Q: The target is the tail fiber assembly protein from Enterobacteriaceae: MNYYYSAKESGFYLADDIKIYEAGKGWPEDAIPVTDNYYRSLLSGQQAGMVITAGSNGYPILTERPAATPEQALDVAKARQTALLAEASAVIAPLRDALDGGYIDDADKPVLEAWQKYRYDLTRVDLVRPEWPEQPTV

The starting minibinder is: SRVLRKILSWVSGDLGPYVVEYILKKLAKFIRNKIFAPGIDPKEFFKNKEKLEEEVKKQIPKFSEKEVKNIVSQLVIQAREYLDSQ

A: All structures and binding effects here are computed predictions, not measurements.

Q: Binder K6 touches target Q47. In binder helix 4, Q74 contacts target L43 and hydrogen-bonds to Q46, while I77 rests against target Y3, F12, Y13 and L14. Does K6M/Q74I/I77Q gain or lose affinity?

A: It loses predicted affinity. M6 keeps its contact, I74 trades its hydrogen bond for contact with target F12, and Q77 leaves target F12 and Y13, bonding to Y39. A polar residue may suit this hydrophobic patch poorly, though no change is isolated.

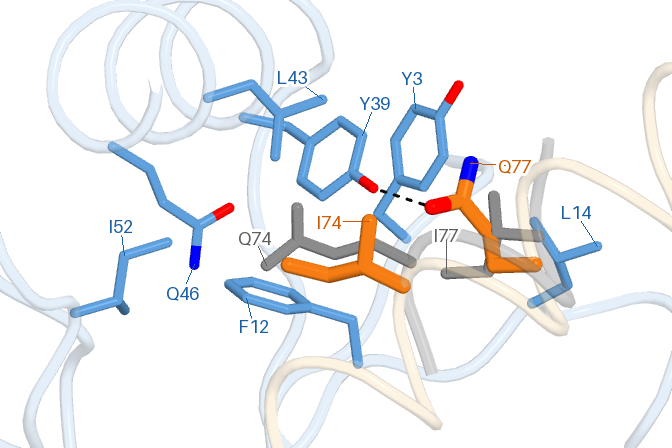
I77Q and Q74I are shown with old side chains gray, new ones orange, and target residues including F12, Y39 and Q46 blue. Only one of the repeated predictions is pictured each time, with dashes for its possible hydrogen bonds; the text follows the consensus of the predictions, so the two can differ.

Q: Binder Y18, in helix 1, contacts target L84, E87 and Q135, and helix 4's S73 hydrogen-bonds to target F12's backbone. Do Y18I and S73L, with K6T and I77W, hurt or help?

A: They hurt predicted binding badly. The binder shifts, T6 and I18 disengage, L73 loses the hydrogen bond, and W77 leaves target F12 and Y13. The larger helix 4 residues may not fit.

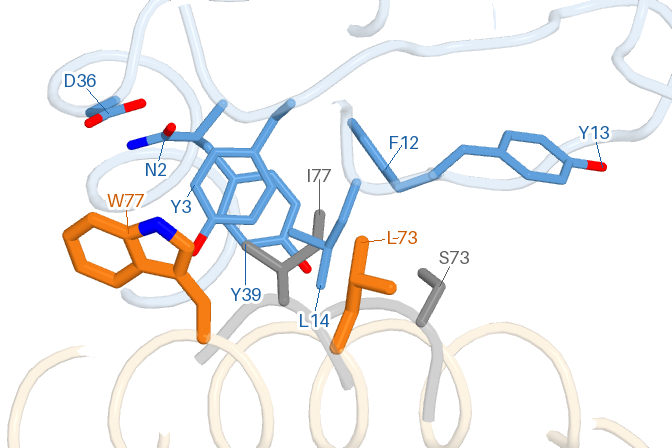
I77W and S73L appear beside target Y3, F12 and L14.

Q: Binder E67, in helix 4, salt-bridges target R65, which loop residue F63 grazes. Binder K69 skims target E9, S10 and G11. Gain, loss or no change from F63I/E67F/K69Q/Q74A?

A: A large predicted loss, with no reliable placement of the binder. Removing both the salt bridge and Q74's hydrogen bond could explain it.

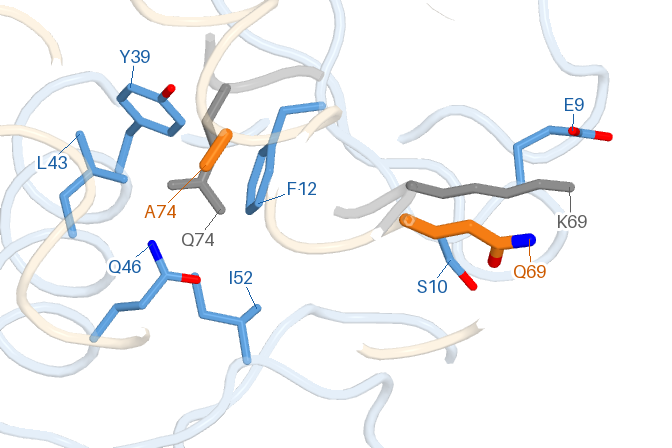
Q74A and K69Q are overlaid on the earlier pose near target S10 and Q46.

Q: Binder I71, in helix 4, brushes target Q46. Should I expect I71S, with S73A and Q74I, to boost binding?

A: No, expect a decline. S71 has no steady contact, while A73 and I74 touch target F12 but lack their predecessors' hydrogen bonds. Nonpolar contact probably fails to compensate.

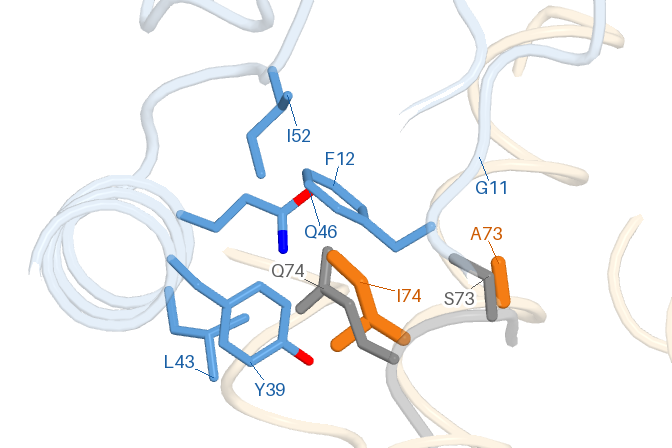
Q74I and S73A appear beside target G11, F12 and Q46.

Q: Does I77R alone, at the hydrophobic patch, gain or lose affinity?

A: Predicted affinity falls sharply, and no dependable bound arrangement emerges. Burying a long, charged side chain there is probably too costly.

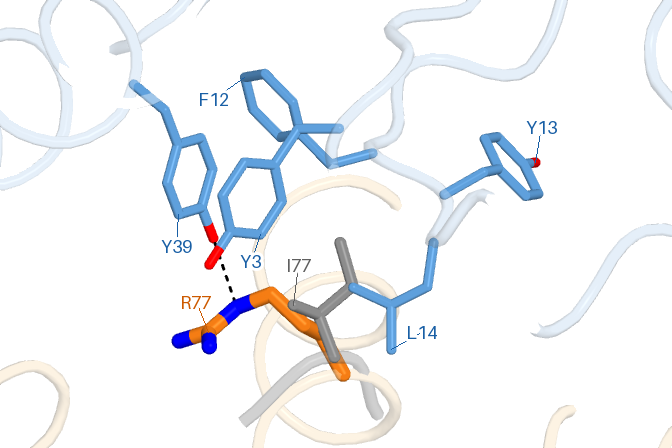
I77R appears with target Y3, F12, Y13 and L14.

Q: Binder F46, in helix 3, touches target I20, Y21, G24 and K25. Loop residues V19 and P61 meet target R80 and D75, respectively. Does V19A/F46K/P61S hurt or help?

A: It is predicted to hurt. S61 keeps its contact, but A19 and K46 disengage, and binder E50 loses its salt bridge to target K25. Repulsion between the lysines may contribute.

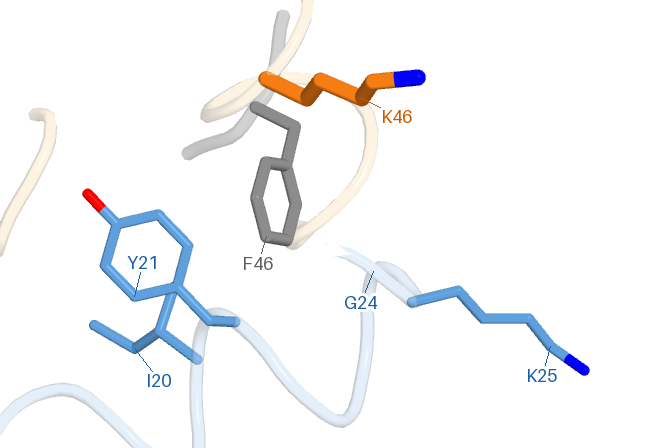
F46K appears beside target Y21 and K25.

Q: The baseline is still the starting design, whose loop residue K62 touches target V76. Gain, loss or no change from K62I?

A: A predicted gain, making this the baseline. I62 also touches target V76, although binder W10 leaves target Q47. Isoleucine plausibly suits that nonpolar neighbour better, but no new contact explains the gain.

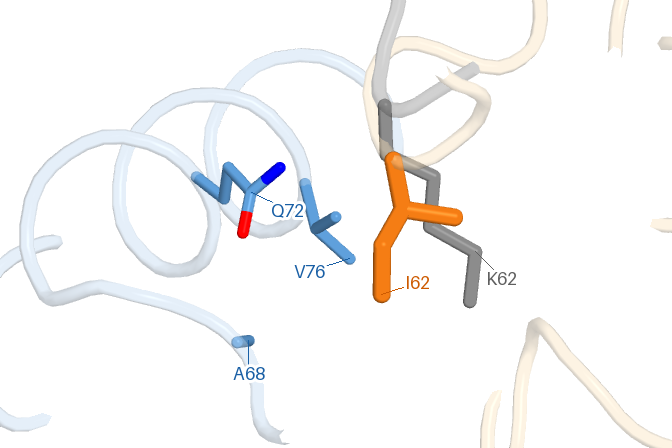
K62I appears beside target A68, Q72 and V76.

Q: Binder D14, in helix 1, now only grazes target R80. Binder V20 (loop), R32 (helix 2) and K58 (helix 3) lack steady contacts. Should I expect D14Q/V20P/R32L/K58T to boost binding?

A: Yes, a boost is predicted, and all four carry forward. Q14 hydrogen-bonds to target Q46, P20 meets target A83 and L84, T58 skims target A79, and L32 stays away. Binder Y18 gains a hydrogen bond to target R65, and binder Y22 reaches target E87. Proline may steady the loop, though credit cannot be divided.

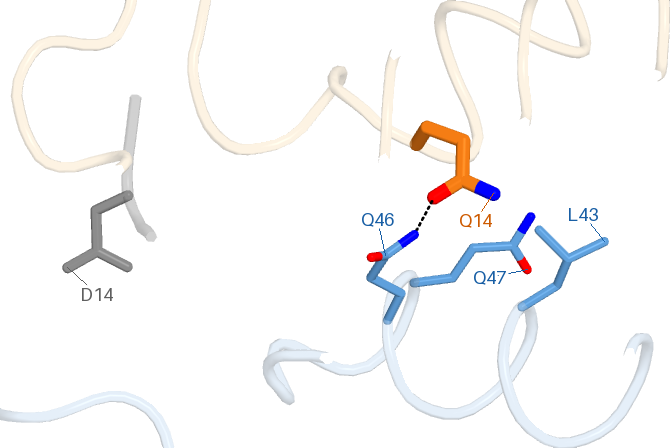
D14Q appears near target Q46 and Q47, with the old binder overlaid on the new pose.

Q: Does P20L, replacing that proline against target A83 and L84, gain or lose affinity?

A: It loses modelled affinity. L20 has no lasting contact, and binder Q14 and Y18 lose their new hydrogen bonds. This suggests proline's shape matters more than hydrophobicity.

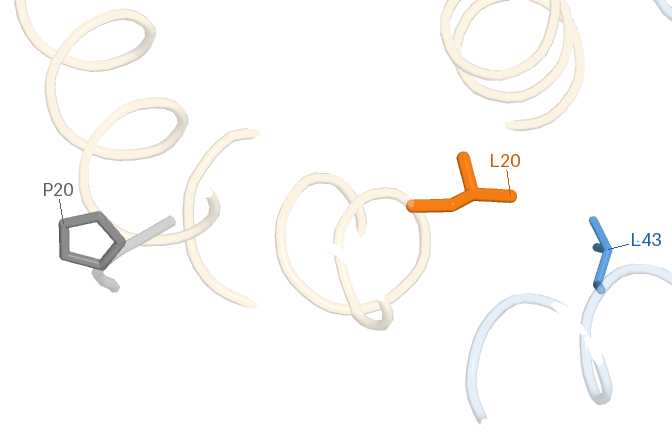
P20L appears with target L43, the old binder overlaid on the new pose.

Q: Binder loop residue I40 lacks a steady partner, while K69 touches target S10 and I71 touches target Q46. Does I40F/K69R/I71L hurt or help?

A: Neither, by prediction, so the baseline stays. F40 reaches target I20 and R69 bonds to target E9's backbone, but L71's contact fades and binder Y18 leaves target R65. These effects may cancel.

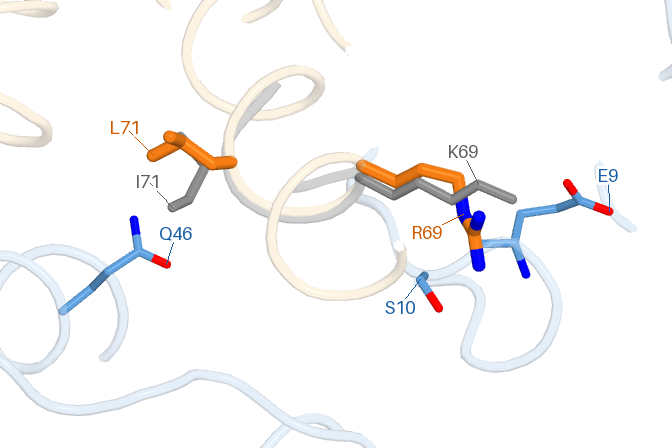
K69R and I71L appear beside target E9, S10 and Q46.

Q: Back at the hydrophobic patch, is there gain, loss or no change from I77K?

A: A large predicted loss. K77 still touches target F12, Y13 and L14 but loses target Y3. As with arginine, charge seems poorly tolerated here.

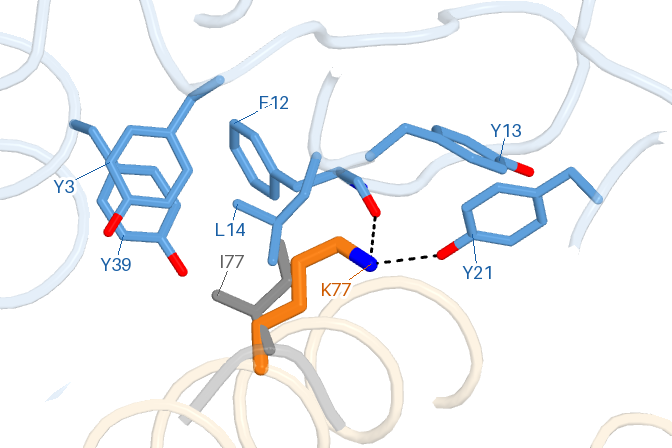
I77K appears with target Y3, F12, Y13 and L14.

Q: Binder F45, in helix 3, lies against target I20 and Y21. Should I expect F45Y to boost binding?

A: No, expect little change, so F45 stays. Y45 keeps only target I20, but retaining the ring may be enough.

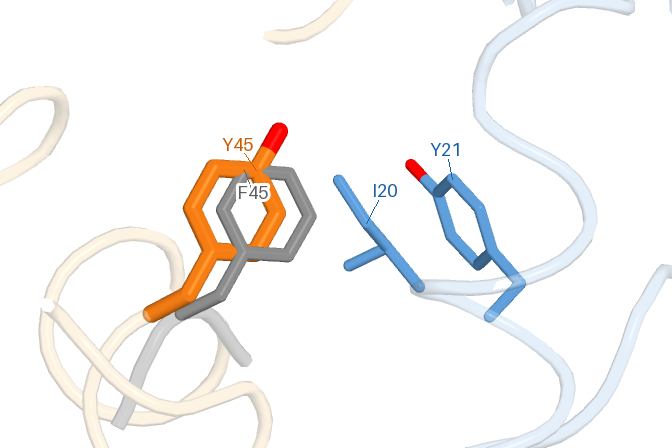
F45Y appears beside target I20 and Y21.

Q: Binder N70, in helix 4, hydrogen-bonds to the target backbone at S10, G11 and I52. Binder F46 and I71 still lie against target K25 and Q46, respectively. Does F46E/N70V/I71V gain or lose affinity?

A: It gains predicted affinity and becomes the baseline. V70 keeps the backbone bond to target S10 and nestles against F12 and I52. Binder E46 touches target Y21 and bonds to K25's backbone, while V71 only grazes target Q46. Nonpolar packing and an acid near lysine may both help.

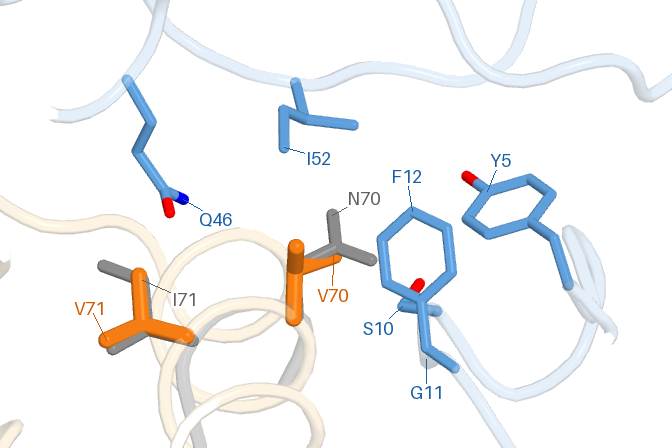
N70V and I71V appear beside target F12, Q46 and I52.

Q: Does V70T, at that contact with target S10, F12 and I52, hurt or help?

A: Neither is predicted, and V70 stays. T70 retains the backbone pairing, touches target F12 and I52, and adds a bond to target S10's backbone. Their shared branched shape probably matters most.

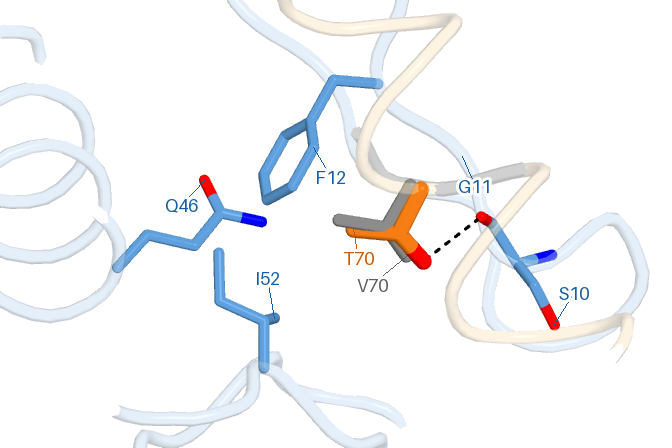
V70T appears beside target S10, F12 and I52.

Q: Binder L4, in helix 1, has no steady contact. Helix 2's Y22 touches target A86 and E87, and binder I62 now meets target A68. Gain, loss or no change from L4E/Y22E/I62Y?

A: A predicted loss. E4 remains unengaged and Y62 adds target Q72 and V76, but E22 sits near target E87. Repulsion between those acids may outweigh the added contacts.

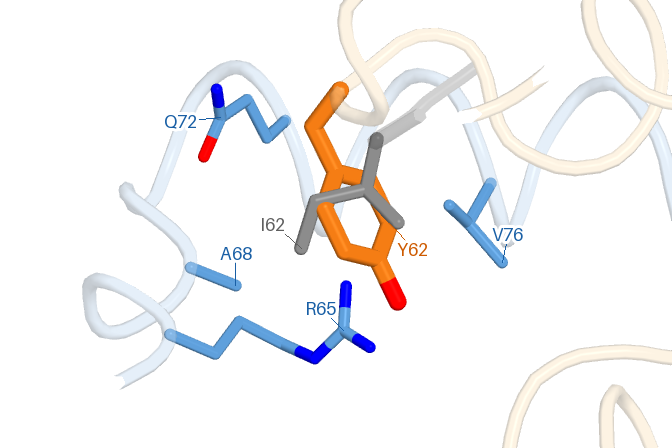
I62Y appears beside target A68, Q72 and V76.

Q: Binder Q74 now touches target F12, Y39 and L43 and bonds to Q46. Should I expect Q74V, with P20T, Y22S and V70N at the contacts already described, to boost binding?

A: No, expect a decline. V74 loses target Y39 and the hydrogen bond, T20 loses target A83, and S22 loses target A86. N70 bonds to target Q46 but leaves F12. Reduced packing at several sites may be responsible.

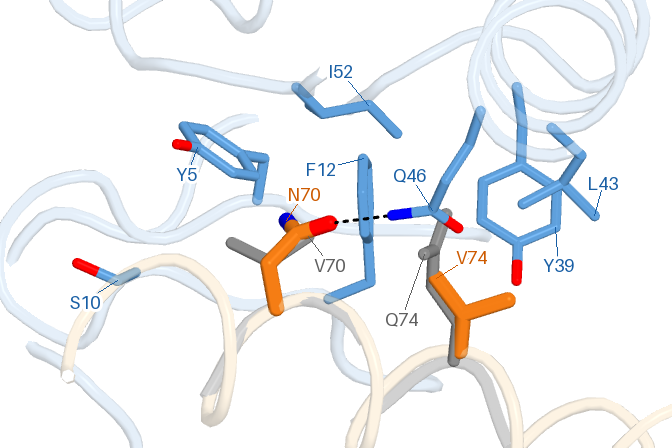
V70N and Q74V appear beside target F12, Y39 and Q46.

Q: Which variant is best overall?

A: The one carrying D14Q, V20P, R32L, F46E, K58T, K62I, N70V and I71V, with a confidently modelled interface and far better predicted binding than the start: SRVLRKILSWVSGQLGPYVPEYILKKLAKFILNKIFAPGIDPKEFEKNKEKLEEEVKTQIPIFSEKEVKVVVSQLVIQAREYLDSQ

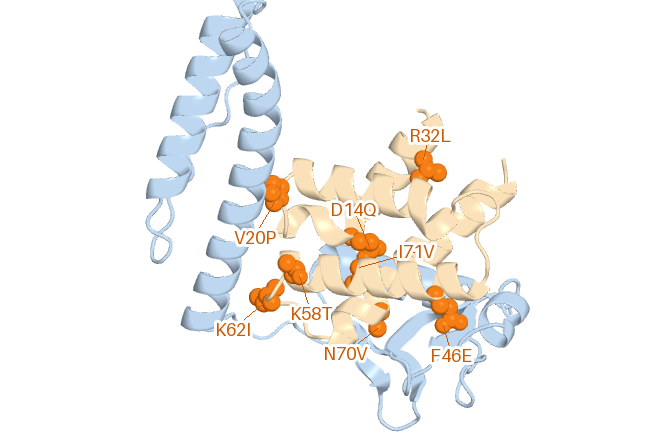
The final complex shows the target pale blue, the binder pale orange and changed side chains as orange spheres.

Q: What does this target want from a binder?

A: The predictions favor helix 4 lying against the hydrophobic patch around target F12, with isoleucine at binder position 77 and valine or threonine at 70. They also favor keeping the hydrogen bonds of binder S73 and Q74 and the salt bridge of E67, though none is changed alone.

Elsewhere on the binder, they favor proline at 20, isoleucine over lysine at 62, and either phenylalanine or tyrosine at 45. Combined changes tentatively support glutamate at 46 and tyrosines at 18 and 22.

Above all, they disfavor positive charge at 77. Less certainly, they disfavor extra bulk at 73 and 77, lysine near target K25, and an acid facing target E87.